The target is a bacterial protein containing a DUF4031 domain, and the sequence considered here may represent only one domain of it.

Target sequence: MAVYVDAAIWKWAGHLWCHLLADNTDELHRFAAELGIKRSSYQGPPKTSAPHYDITGFERDRAVRLGAIECSREQIVAIFRRVRVPNGKSKR

The binder is a nanobody (VHH) of 116 residues, with this starting sequence: EVQLVESGGGLVQPGRSLTLSCAASGFTFSNRGVGWYRQAPGKQRELVAAILNGYYDYADSVKGRFTISRDNAKNSIYLQMNSLRPEDTALYYCAAASDDRYKIYWGQGTQVTVSS

Predicted complex (target, then binder):
């Protein structure tokens, strides 16, 4: 199970931002908590189609030190596609 | 089909207060990059206030006078503008980032005019 980040190049609210993704949502939440990221910052179904957090460049540096895999734009898009849940509907 | 609709602009005297509202349809504001920008005639569009994940940024010229807030239940953001000055005269725009941040959604703007 892995956690992924892309480049922190998007500027908003005085910071540079990247995405934090994982192979599954439980791992995503555990890793975000270890980074000190509030659960209330979570973005996912039904509000968005892909489970993720937005994190600053400072938080990204910590994530990489904790074992997050640095990804290119193409790699992040592939992970988004793999983990997205259309319309927020669950299976089972 | 994403739509941002600003309201609350108008003509006010210096020193007065005004509250701008922006309602979203076609997506939700919660946990997104959102903000207010303004553009005066002959000037570039500039940041007024922005929020993402508990981080706030304000233009130096409005700090202490303007407050951005968000009401997730109403899918709306607000700009409280106190102690208005003639220099605050501008077209004010609501802005929100898409999930992948490739796109910024903008409203059509609401005019604020501060004049004696």

Residues are numbered sequentially along each chain, not by an antibody convention. The site on the target includes strands bearing three tryptophans, W10, W12 and W17, together with H19 and D54. Loops contribute K38, Y42, Q43, K47 and T48, and helices add S40, S41, E59 and R73, so the surface mixes aromatic, polar and charged groups.

All structures and binding outcomes described here are computational predictions rather than measurements. Each design applies one edit to the best binder so far, called the incumbent, and is compared with it.

## Design 1: N31G

In essence, N31G leaves predicted binding as it was. In CDR1, N31 hydrogen-bonds to the backbone of target S40 and Y42 and rests against S41 and Q43. Glycine retains only the backbone hydrogen bond to Q43, which suggests that the side-chain contacts add little on balance. The starting design remains the incumbent.

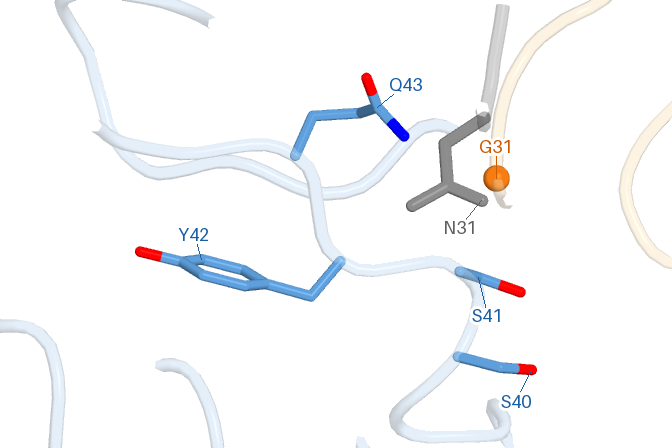
N31G, with the old side chain in gray, the new residue in orange and target S40, S41, Y42 and Q43 in blue. In every panel, a dashed line is a polar contact in that particular model; a bond that most other predictions lack is treated as absent in the text.

## Design 2: L52S

L52S is a large loss for predicted binding. The CDR2 leucine lies against target W10, W12 and W17, whereas the serine variant cannot be placed reliably on the target. A small polar side chain is probably a poor substitute for leucine among these rings, and L52 stays.

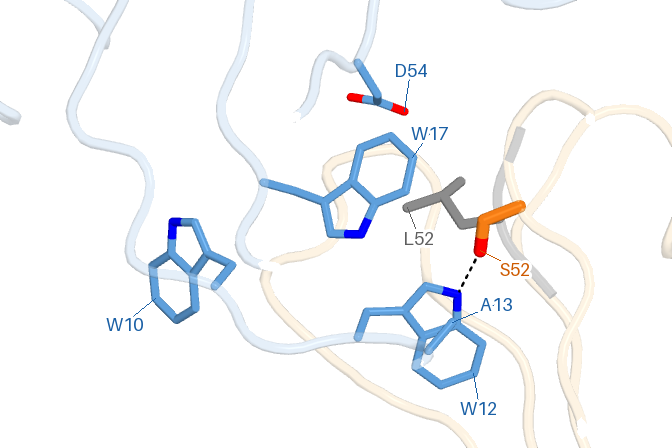
L52S beside target W10, W12, A13, W17 and D54.

## Design 3: R32K

Predicted binding after R32K is on par with that of the incumbent. The CDR1 arginine only grazes target Q43, K47 and T48, and lysine likewise grazes Q43 and K47. Exchanging one positive side chain for another seems to matter little at so loose a contact, and the edit is not kept.

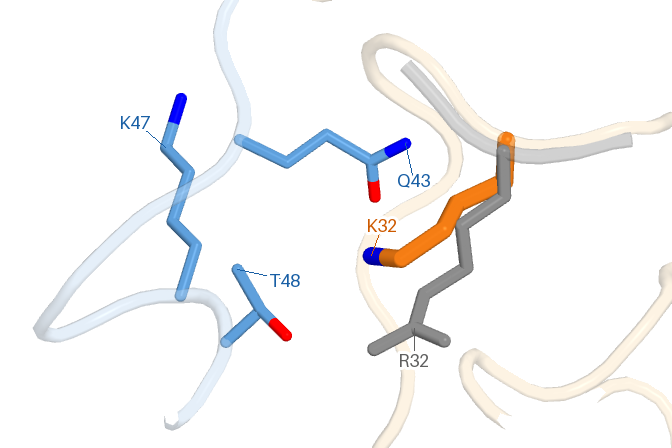
R32K near target Q43, K47 and T48.

## Design 4: L52I

The binder receives L52I, and the computed outcome is a steep decline. Leucine's contacts with the three target tryptophans give way to an uncertain binding mode. Isoleucine has the same size and a similar hydrophobicity but branches closer to the backbone, so shape appears to matter here. The incumbent stands.

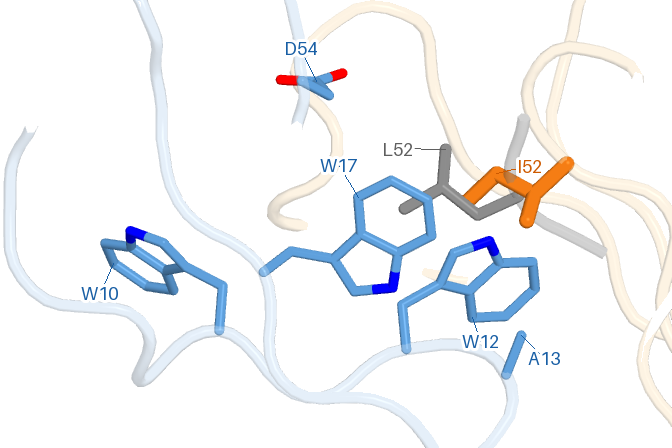
L52I with target tryptophans W10, W12 and W17.

## Design 5: L52N

The effect of L52N is to reduce predicted binding sharply. Asparagine branches at the same atom as leucine but would present a polar amide to target W10, W12 and W17, and no dependable complex emerges. A similar outline seems insufficient without nonpolar character, and the edit is dropped.

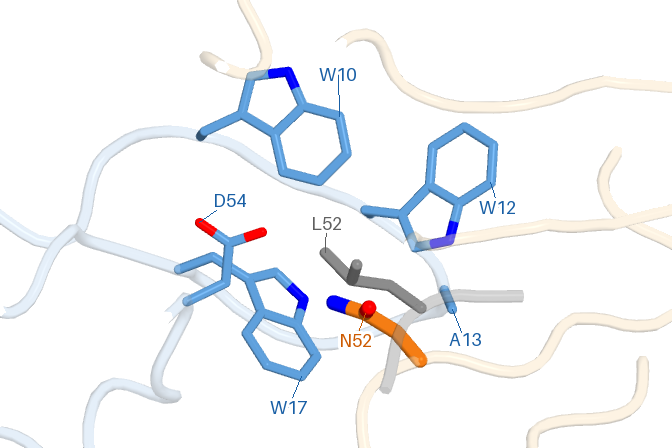
L52N alongside target W10, W12, W17 and D54.

## Design 6: L52V

L52V is a heavy loss for modelled binding and is set aside. Valine is nonpolar but shorter than leucine and β-branched, and again the binder's placement is uncertain. Taken together, the four substitutions suggest that the target tryptophans favor leucine's particular combination of reach, shape and hydrophobicity.

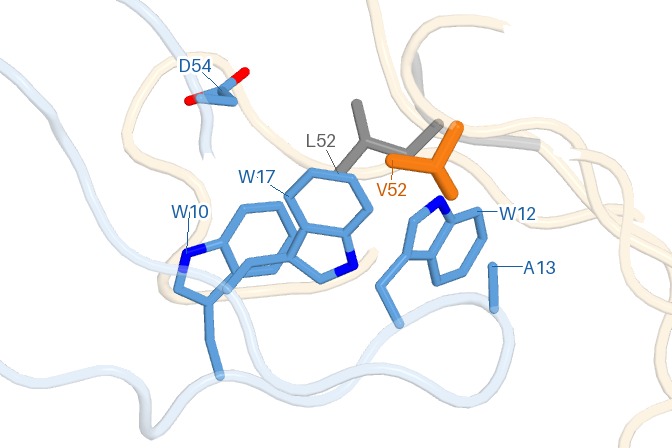
L52V with target W10, W12, A13 and W17.

## Design 7: D99G

After D99G, predicted binding is far worse than that of the incumbent. In CDR3, D99 touches target T48 and hydrogen-bonds through its backbone to target H19. Glycine could in principle keep that bond, yet the variant has no well-defined bound arrangement. Lost packing or a more flexible loop may be responsible, and D99 is retained.

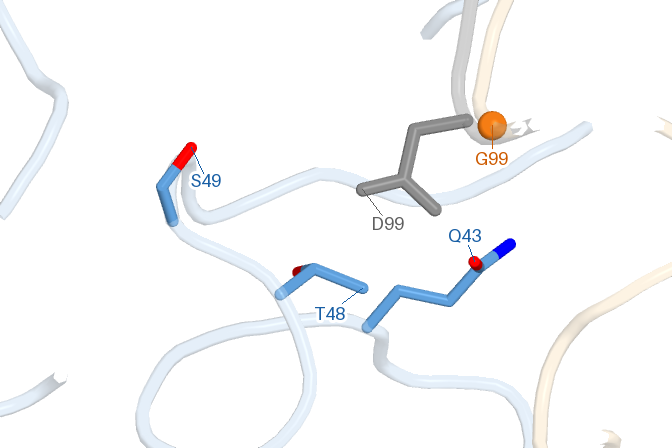
The D99G variant laid onto the earlier design's pose, with target Q43, T48 and S49.

## Design 8: G33W

G33W is introduced into CDR1, and the outcome is a large decline in predicted binding. Glycine sits in marginal contact with target W10 and W12, while the tryptophan variant finds no convincing position. There is probably too little room for another large ring, and the incumbent keeps G33.

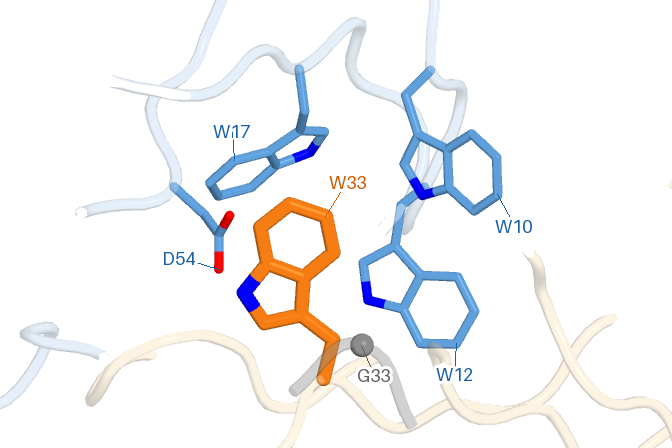
G33W beside target W10, W12, W17 and D54.

## Design 9: N53V

What N53V does is greatly reduce predicted binding. In CDR2, N53 leans on target W17 and hydrogen-bonds to the backbone of target D54. A valine side chain cannot form that bond, which may explain why the variant yields no trustworthy complex. The edit is discarded.

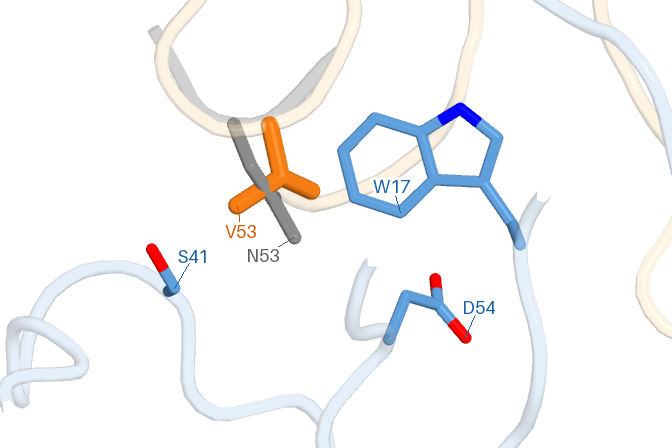
The N53V variant laid onto the earlier design's pose, with target W17, S41 and D54.

## Design 10: T28W

T28W is a gain for predicted binding. The CDR1 threonine scarcely reaches target K47, whereas tryptophan packs against it. An indole ring offers a broad face to the lysine's aliphatic stem and can interact favorably with its charge, either of which could account for the gain. The T28W design becomes the incumbent.

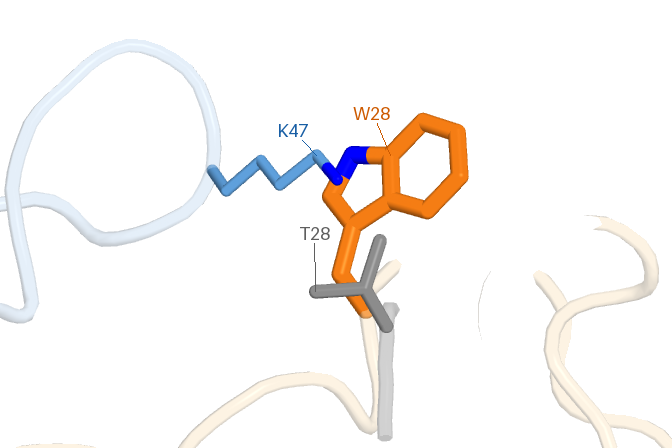
T28W next to target K47.

## Design 11: G35R

Modelled binding after G35R is far worse than that of the incumbent. G35, in CDR1, only brushes target W12, and with arginine the bound orientation is unresolved. A long, charged side chain plausibly crowds the space that the target's ring occupies, and glycine stays.

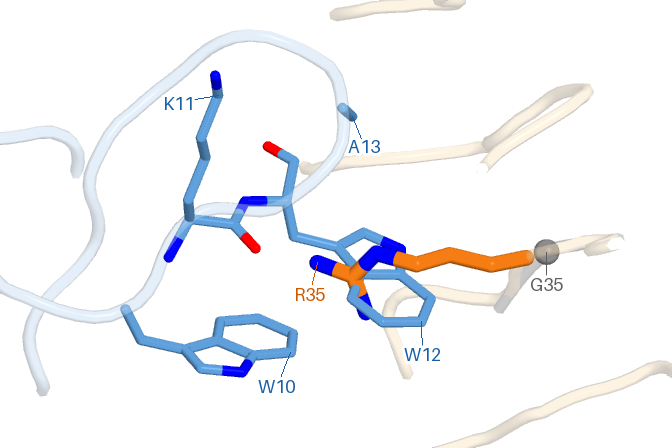
The G35R variant laid onto the earlier design's pose, with target W10, K11, W12 and A13.

## Design 12: N53Y

The binder is given N53Y, and the predicted outcome is a severe decline. No reliable arrangement replaces asparagine's contacts with target W17 and the target D54 backbone. Since both valine and the much larger tyrosine fare badly, the position seems to call for a compact hydrogen-bonding side chain. N53 is retained.

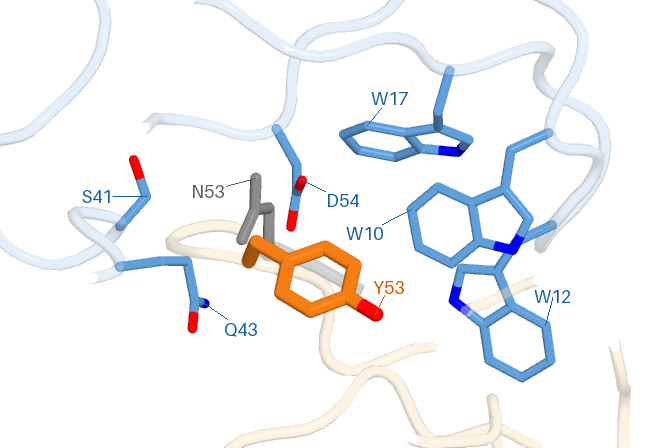
N53Y with target W10, W12, W17, S41, Q43 and D54.

## Design 13: G54D

The effect of G54D is to boost predicted binding. The CDR2 glycine has no persistent contact with the target, but aspartate lies against target K38 and forms a salt bridge with it. Elsewhere, binder Y55 gains a hydrogen bond to target E59, while the framework residue Y37 loses contact with target W12. The new charge pair is the most direct explanation, and G54D joins T28W in the incumbent.

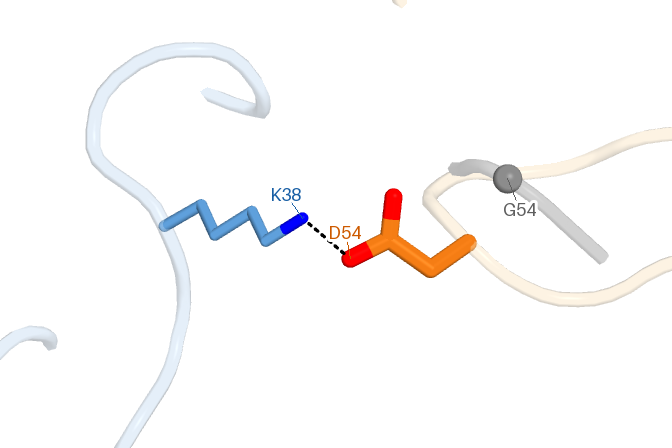
G54D next to target K38.

## Design 14: R101H

R101H is a gain for computed binding. In CDR3, arginine contacts target W10, H19 and D54, forming a salt bridge with the last. Histidine keeps the contacts with W10 and H19 and hydrogen-bonds to target D54 instead, while binder D99 picks up a contact with target H52. The compact ring may fit well enough to outweigh the lost salt bridge. The incumbent is now T28W/G54D/R101H.

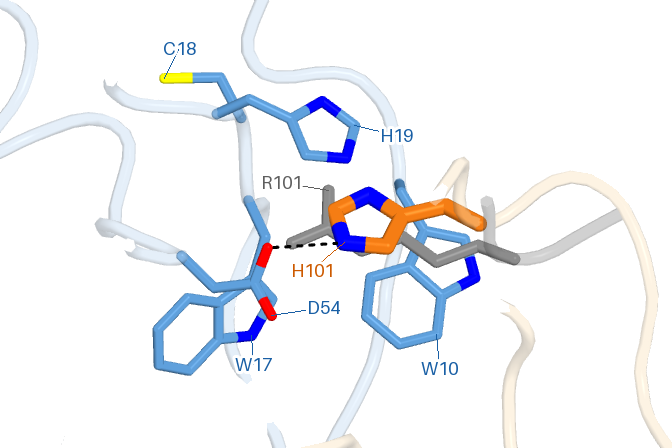
R101H with target W10, W17, C18, H19 and D54.

## Design 15: H101I

After H101I, binding is predicted to be far worse than that of the incumbent. Isoleucine still meets target H19 and reaches F80, but gives up target W10 and the hydrogen bond to target D54. Binder D99 loses its contacts with target H19 and H52, and binder N31 no longer packs against target Q43.

New contacts from binder L52 to target W12, and from binder Y102 to target D6 and H19, do not compensate. Arginine and histidine both offer target D54 a polar partner, and the interface appears to shift without one. H101 stays.

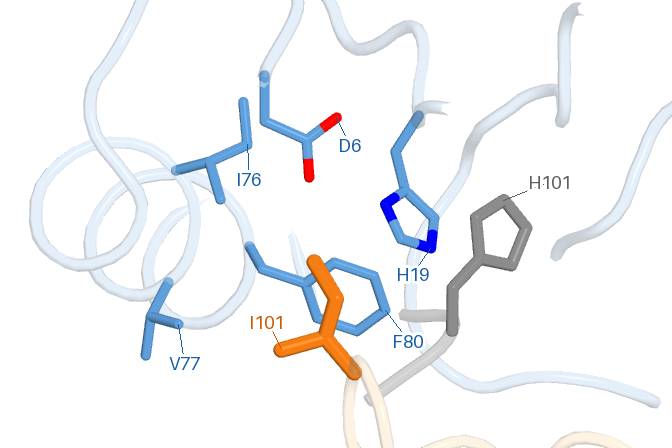
H101I, with the old binder laid onto the new pose, beside target D6, H19, I76, V77 and F80.

## Design 16: D54E

D54E is made in the binder, and the outcome is no appreciable change in predicted binding. Glutamate preserves the salt bridge with target K38 but loses aspartate's packing against it. The negative charge therefore seems to matter more than side-chain length. The incumbent keeps its aspartate.

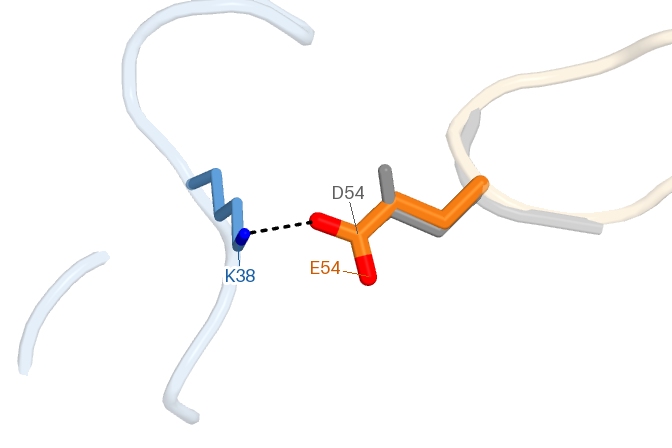
The binder edit D54E beside target K38.

## Design 17: V34E

What V34E does is reduce predicted binding. Both valine and glutamate at this CDR1 position hydrogen-bond through the backbone to target W12. Binder S30 and R32 gain contacts with target K47, and binder L52 with target W12, while binder N31 loses its bond to target Y42 and its packing against Q43. These mixed changes do not clearly explain the decline, and the edit is not kept.

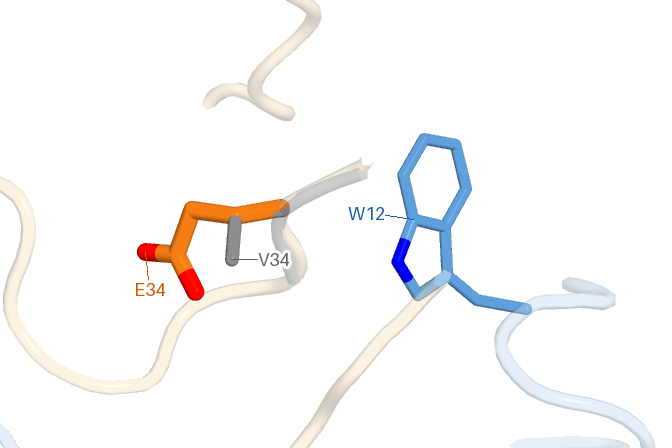
V34E next to target W12.

## The final design and the preferences of the site

The best design overall is T28W/G54D/R101H. Its predicted binding is far better than that of the starting design, and its interface is modelled with confidence.

Final sequence: EVQLVESGGGLVQPGRSLTLSCAASGFWFSNRGVGWYRQAPGKQRELVAAILNDYYDYADSVKGRFTISRDNAKNSIYLQMNSLRPEDTALYYCAAASDDHYKIYWGQGTQVTVSS

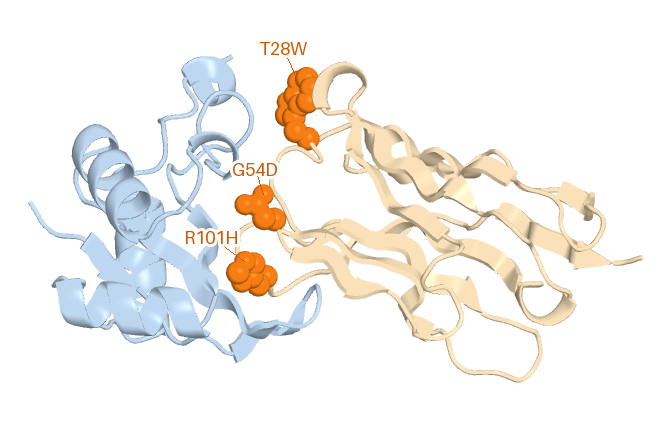
The final complex, with the target in pale blue, the binder in pale orange and the side chains changed by T28W/G54D/R101H as orange spheres.

The predictions favor a binder that fits closely around the target's tryptophans. Binder position 52 prefers leucine, which in the final complex meets target W10, W17 and D54, and position 53 prefers asparagine, with its bond to the target backbone. In CDR3, aspartate is favored over glycine at 99, and position 101 wants a polar partner for target D54, with histidine ahead of arginine. The target's two lysines offer further predicted gains: K47 suits an aromatic ring at binder position 28, and K38 either acidic residue at binder position 54.

Binder positions 31 and 32 each tolerate the one substitution examined. The predictions argue against polar or β-branched replacements for L52, valine or tyrosine at 53, a purely aliphatic residue at 101, glutamate at 34, and bulky side chains at G33 and G35, where the binder approaches target W12.